Engineer: This site on the HD domain-containing protein mixes exposed hydrocarbon with acidic and basic side chains, so a binder has to cover a greasy surface while accommodating the charges around it.

The target sequence is: MKQITDLFDRHGESRYGEHVNQREHMLQCAKLAEDAGDTPAMIAAALLHDVGQFLEGAGDAAEDHGYDAAHEKLGEVFLSQWFPEAVTAPIALHVAAKRYLCAVEPGYLEGLSGASALSLNLQGGPFDEAECTAFEAHPFFKEALRLRRYDDLGKQPGVITPDVSHYIDIIQAAMK

The starting minibinder, 75 residues long, is: GFLEEVMSILQEYFELVEAGELDIPTFRSIIRRAEDTIRRMRAALGRLSPEERTALEMLETLLVFMERSLARMQQ

Modelled complex:
């Protein structure tokens, strides 16, 4: 727990886009999951989904240098030390969920934020048919889509959220 | 065993990242350990438990990220 709170303290001010920082974005996602009455695992996944951004030490430098940082995979590796697949799999899949929705949901691609659109190009663009089929077969397919929806919505300037300390007991309940 | 080796490497890497204490020699040391553990796990692949196979995948993923980070540090 201290390692997670320390990462937010050290890195939460990193830019996420023009309107919110990483702490604000991740807390908004957690609040959305909590307000929706989602499981402790999904609230934890929403809070922690971008933790891999904190672990490279460069913040958002990957997009600035034109390559895919794959932060969701690094986050999965880091969190697997303490969290079960119910938390880590939606996180590992939330970029795939973006690529999937771009392929199957009319209008979704055009509605992406500037940051999400930039990263989409680096991540390989919308899924093709075979990739969609593979993604739909994943046991956590629905959870990945729910997380992606929270991620898409959690970008509102000036939204008031609880702080990280509010979520400590919830994410502890989601641990192994 | 292999599970303990993988978890030790993950813990050391992330603790050093968090502390801001990774330098090139330390990075290379962790990478060599990860490569050695991966090589030995791959040689035993048919005998790995499901948990050990998951740990191998995690360590392989971490190795990719460590190699990218090292390359960036050398620029």
């Amino acid at each position: 727990m201290k390692q997670i709170t320390d990462l937010f303290d050290r890195h939460g001010e990193s830019r996420y886009g023009e309107h919110v920082n990483q702490r604000e974005h991740m807390l908004q996602c957690a609040k959305l999951a909590e307000d929706a009455g989602d499981t402790p695992a999904m609230i934890a996944a929403a809070l922690l989904h971008d933790v891999g951004q904190f672990l490279e030490g460069a913040g958002d430098a990957a997009e600035d240098h034109g390559y895919d940082a794959a932060h969701e995979k690094l986050g999965e590796v880091f969190l697997s030390q303490w969290f079960p697949e119910a938390v880590t799999a939606p996180i590992a899949l939330h970029v795939a969920a973006k690529r999937y929705l771009c392929a199957v949901e009319p209008g979704y691609l055009e509605g992406l934020s500037g940051a999400s659109a930039l990263s989409l190009n680096l991540q390989g663009g919308p899924f093709d048919e075979a990739e969609c089929t593979a993604f739909e077969a994943h046991p956590f397919f629905k959870e990945a889509l729910r997380l992606r929806r929270y991620d898409d919505l959690g970008k509102q300037p000036g939204v008031i959220t609880p702080d990280v300390s509010h979520y400590i007991d919830i994410i502890q309940a989601a641990m192994k | 065993g292999f599970l303990e080796e993988v978890m030790s490497i993950l813990q050391e890497y992330f603790e050093l990242v968090e502390a801001g204490e990774l330098d090139i020699p330390t990075f290379r040391s962790i990478i060599r350990r990860a490569e050695d553990t991966i090589r030995r796990m791959r040689a035993a692949l048919g005998r790995l438990s499901p948990e050990e196979r998951t740990a191998l995948e995690m360590l392989e993923t971490l190795l990719v990220f460590m190699e990218r980070s090292l390359a960036r540090m050398q620029q």

How do they meet?

Analyst: Every structure and outcome here is computed, and none is measured. On binder helix 1, Phe14 sits against the target's Leu55, Leu74, Val77 and Phe78, flanked by binder Leu10 and Val17. Helix 3 adds packing through Met58, Thr61 and Phe65, and polar contacts through Arg68 and Arg72.

Engineer: Up, down, or flat: how does the variant with F65L and R72S affect binding?

Analyst: Down, in the prediction. Binder Phe65 rests on target Ala69, Ala70, Lys73 and Leu74, while Arg72 forms a salt bridge with target Glu56 and a hydrogen bond to Tyr67. The variant has no reliable modelled placement. Leucine offers less surface and serine has no charge, but either mutation could be responsible.

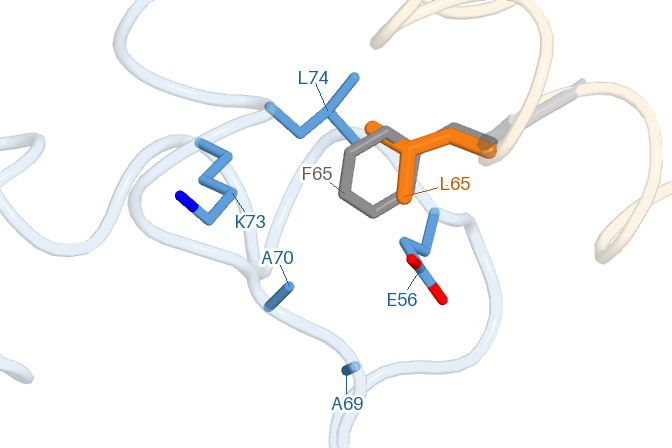
F65L is overlaid on the earlier pose near target Glu56, Lys73 and Leu74, with the old side chain gray, the new one orange and target residues blue. Each close-up shows one of several predicted models, with close polar atoms joined by dashes; the text goes by what most predictions agree on, which may be fewer bonds.

Engineer: How would you describe the impact of F14D with E18T?

Analyst: Negative, by prediction, and the binding geometry becomes uncertain. Aspartate puts a charge where binder Phe14 meets four hydrophobic target residues, which is probably costly. Binder Glu18, which touches target Gln3 and Arg10, changes too, so the effects cannot be separated.

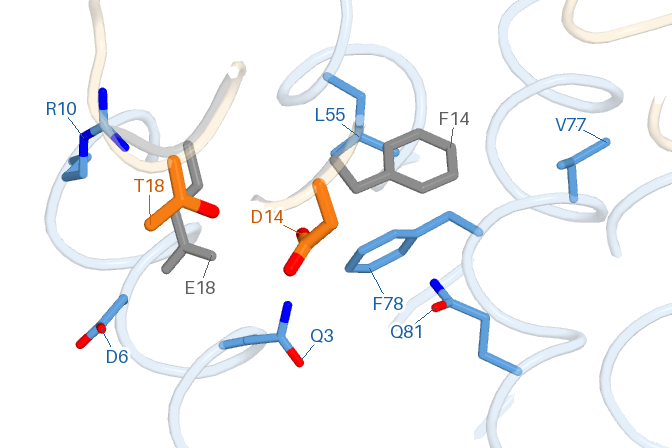
F14D and E18T are overlaid on the earlier pose near target Gln3, Arg10, Leu55, Val77 and Phe78.

Engineer: Is binding preserved in the R68A variant?

Analyst: No, predicted binding is reduced, and the start remains the current lead. Binder Arg68 donates hydrogen bonds to the backbone of target Asp68 and Ala69. A methyl group cannot do that, which may explain the loss, though there is no dependable pose to inspect.

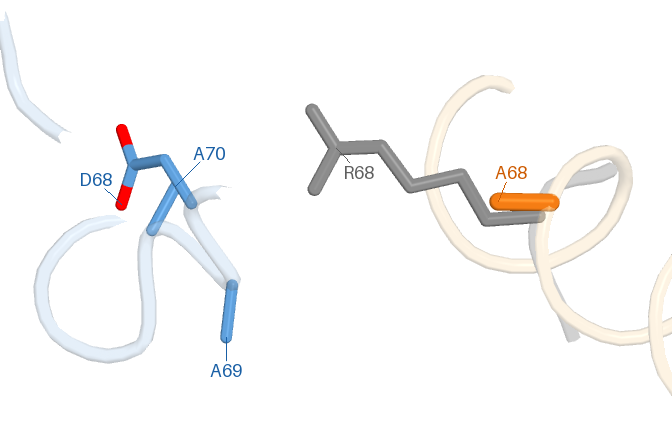
R68A is overlaid on the earlier pose beside target Asp68, Ala69 and Ala70.

Engineer: Up, down, or flat for E15G with E18V?

Analyst: Up by a large predicted margin, and both enter the current lead. Binder Glu18 lies near the like charge of target Asp6. Valine removes that charge, keeps the Gln3 contact and the backbone hydrogen bond to Arg10, and reaches target Leu7 and Phe78. Trading repulsion for nonpolar packing is the likely benefit, since binder position 15 only grazes Gln3 either way, but neither mutation appears alone. The gain comes despite binder Arg68 losing its bond to target Asp68.

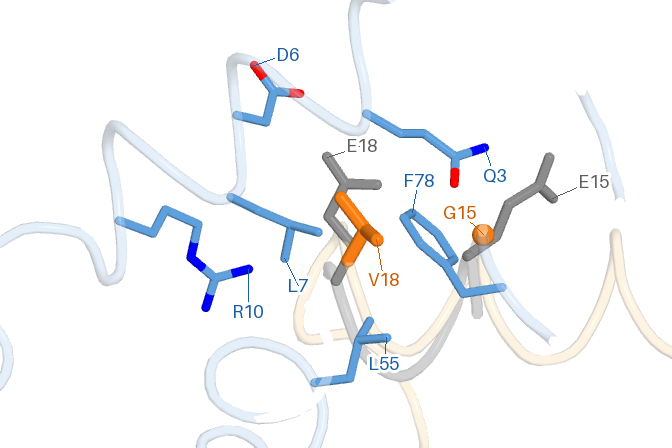
E18V and E15G are shown with target Gln3, Asp6, Leu7, Arg10 and Phe78.

Engineer: What is the impact of Q11Y with V18L?

Analyst: Strongly negative, as computed. Binder Leu18 keeps valine's partners. Tyr11 leans on target Gln81, which glutamine only brushes, while binder Leu10 loses Gln81 and Thr61 gains target Lys73. These small shifts do not explain so large a drop.

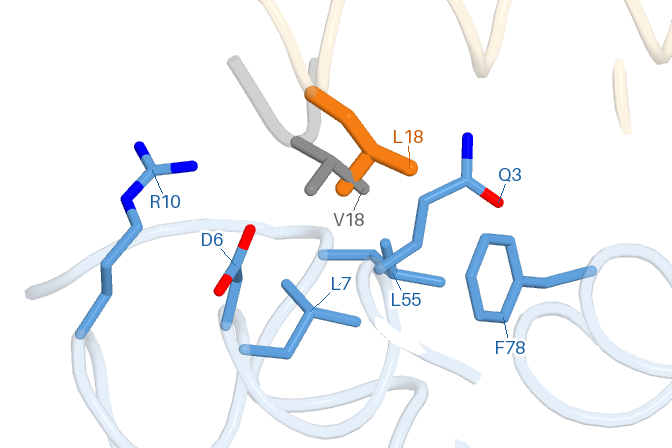
V18L is shown among target Gln3, Leu7, Arg10 and Phe78.

Engineer: Is binding preserved with S69R?

Analyst: Preserved and improved, the prediction says, so Arg69 joins the current lead. Binder Ser69 has no stable partner, whereas arginine hydrogen-bonds to the backbone of target Leu55. The longer side chain plausibly helps by reaching a loop that serine cannot.

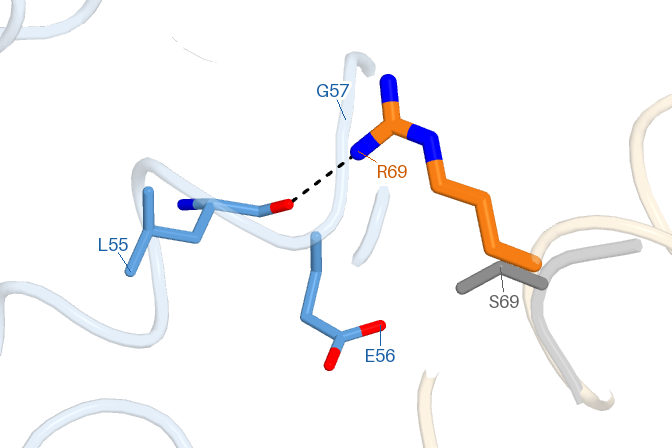
S69R is shown beside target Leu55, Glu56 and Gly57.

Engineer: Does F65N send binding up, down, or leave it flat?

Analyst: Far down, by prediction, with no trustworthy placement. Binder Phe65 covers target Ala70, Lys73 and Leu74, and a small polar amide is probably a poor match for their hydrocarbon surfaces.

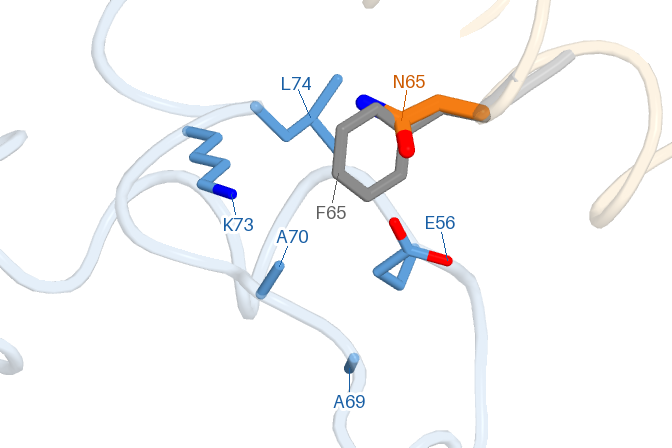
F65N is overlaid on the earlier pose near target Ala70, Lys73 and Leu74.

Engineer: How would you describe the impact of F65H?

Analyst: Negligible in the model, and Phe65 stays. Histidine gives up target Ala70 and Lys73 but keeps Leu74 and adds Glu56, while binder Arg68 settles against target Tyr67. Some polarity seems acceptable here if the side chain still reaches Leu74.

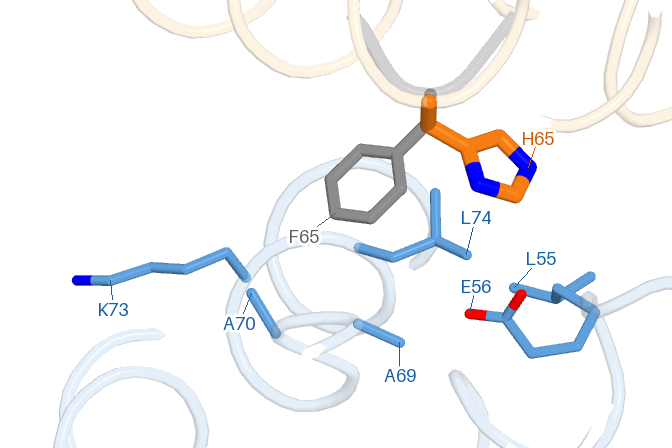
F65H is shown with target Glu56, Ala70, Lys73 and Leu74.

Engineer: Is binding preserved with F14V and T61M?

Analyst: No, it is predicted to fall sharply, and the new contacts are uncertain. Valine probably cannot span the four target residues beneath binder Phe14. Methionine could also crowd the spot where binder Thr61 meets target Val77, so the cause is unresolved.

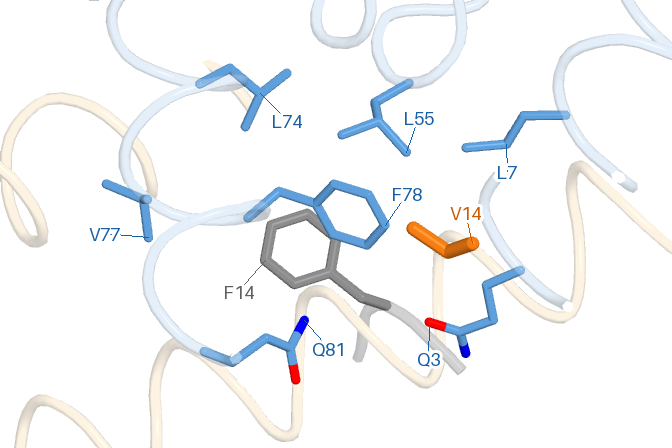
F14V is shown with target Leu55, Leu74, Val77 and Phe78.

Engineer: Up, down, or flat for Q11Y with F14W?

Analyst: Down steeply, as modelled, without a settled pose. Tryptophan is aromatic but may be too bulky for the patch that binder Phe14 occupies. However, Q11Y, beside target Gln81, also appears in the poorly ranked V18L variant and could contribute to both losses.

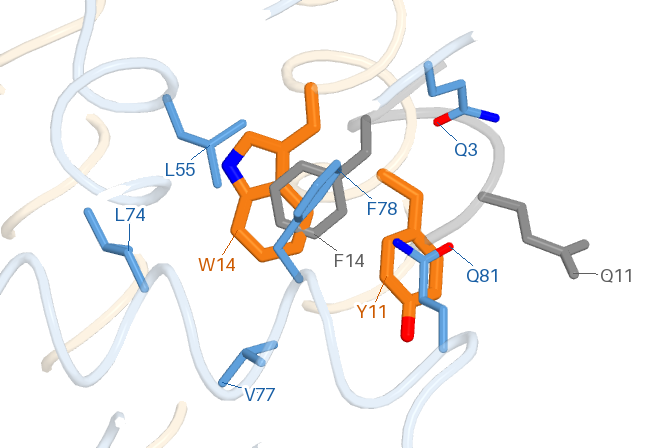
F14W and Q11Y are shown with target Leu55, Leu74, Val77, Phe78 and Gln81.

Engineer: What impact do G1S and V18I have?

Analyst: A negligible one on predicted binding, so neither is kept. Binder position 1 has no lasting target contact in either form. Ile18 retains valine's contacts and adds target Leu55, suggesting that valine already supplies the useful packing.

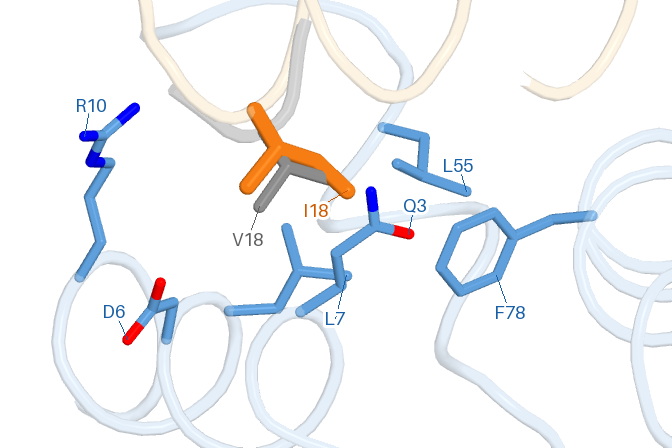
V18I is shown with target Gln3, Leu7, Arg10, Leu55 and Phe78.

Engineer: Is binding preserved in the M58R variant?

Analyst: Preserved and improved in the prediction, and the current lead takes it on. Binder Met58 touches target Val77. Arginine keeps that contact, extends along Glu76 and Ser80, and forms a salt bridge with Glu76. Its hydrocarbon stem and charged tip appear to suit this boundary between greasy and acidic surface.

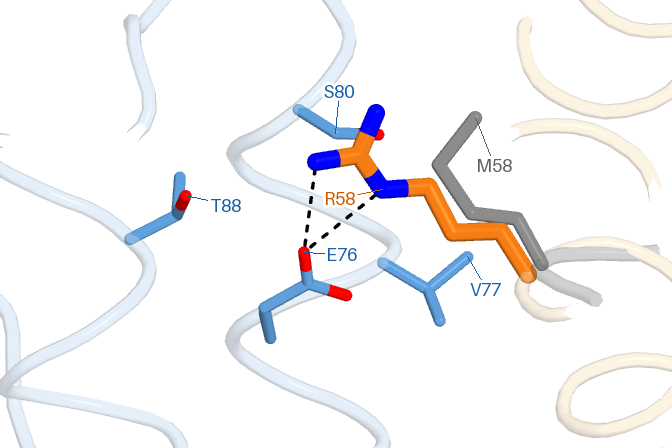
M58R is shown with target Glu76, Val77 and Ser80.

Engineer: Up, down, or flat for R69M?

Analyst: Flat, as computed, so Arg69 remains. Methionine loses the hydrogen bond and merely skims target Leu55, Glu56 and Gly57, while binder Phe65 loses target Lys73. That bond therefore seems dispensable, and arginine's advantage over serine may owe something to length.

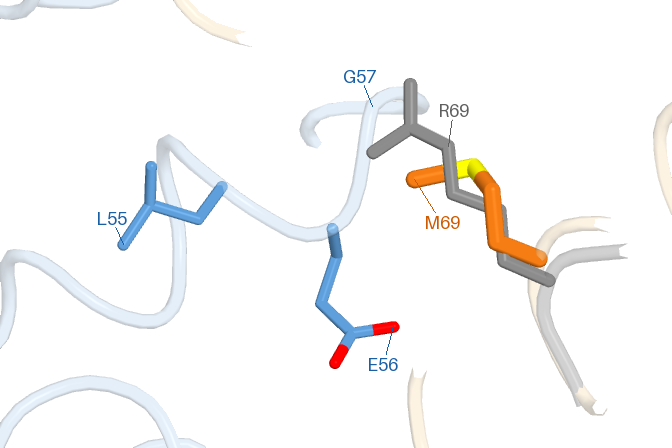
R69M is shown beside target Leu55, Glu56 and Gly57.

Engineer: How would you describe the impact of F65V?

Analyst: Negligible, by prediction, and the current lead is unchanged. Valine drops target Ala70 and Lys73 but holds Leu74, and binder Arg68 again picks up target Tyr67. A ring appears unnecessary. That casts suspicion on R72S in the earlier F65L variant, although the surrounding sequence differs.

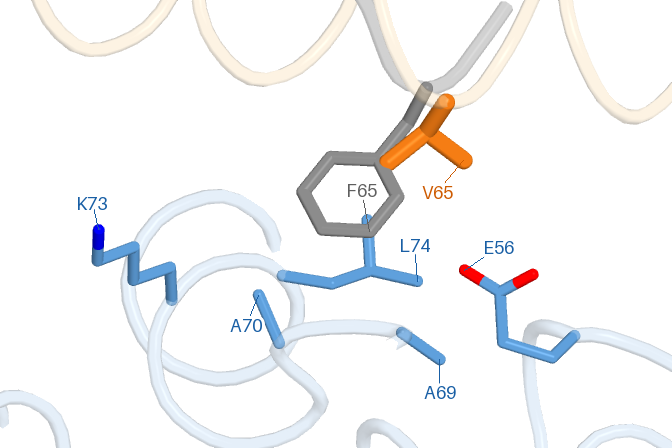
F65V is shown with target Ala70, Lys73 and Leu74.

Engineer: Is binding preserved with L10A and R68E?

Analyst: No, it is expected to weaken, and neither is kept. Binder Leu10 lies against target Val77 and Gln81, whereas alanine scarcely reaches Gln81. Binder Glu68 loses arginine's light contact with target Asp68 and Ala69. Lost packing and repulsion from Asp68 are both plausible causes.

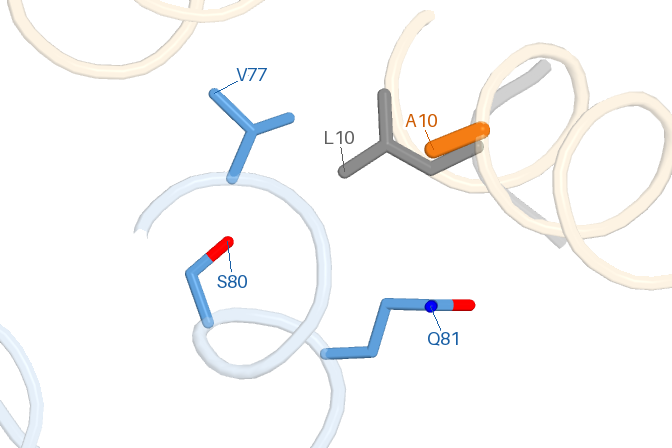
L10A is shown with target Val77, Ser80 and Gln81.

Engineer: Which design ranks best overall?

Analyst: The one carrying E15G, E18V, M58R and S69R, which ranks far above the start and has a confidently predicted interface.

Its sequence is: GFLEEVMSILQEYFGLVVAGELDIPTFRSIIRRAEDTIRRMRAALGRLSPEERTALERLETLLVFMERRLARMQQ

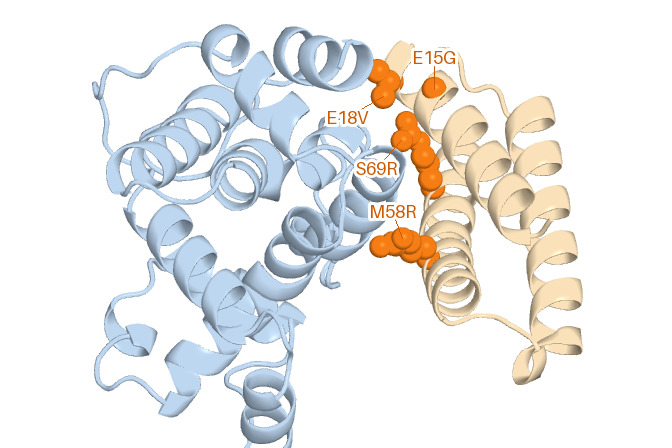
The whole complex shows the target in pale blue and the binder in pale orange, with side chains that differ from the start as orange spheres.

Engineer: What does this target want from a binder?

Analyst: The predictions favor a nonpolar center, with binder Phe14 on target Leu55, Leu74, Val77 and Phe78, supported by binder Met7, Leu10 and Thr61. Position 18 suits valine or isoleucine against target Leu7 and Phe78. Position 65 accepts phenylalanine, histidine or valine, all of which reach target Leu74.

At the rim, they favor binder Arg58 and Arg72, paired with target Glu76 and Glu56 respectively, a long side chain such as arginine or methionine at 69, and keeping Arg68. They disfavor asparagine at 65 and alanine at 68. With less certainty, because those mutations come in pairs, they also argue against replacing Phe14, trimming Leu10, putting tyrosine at 11, or facing the target's aspartates with acidic side chains.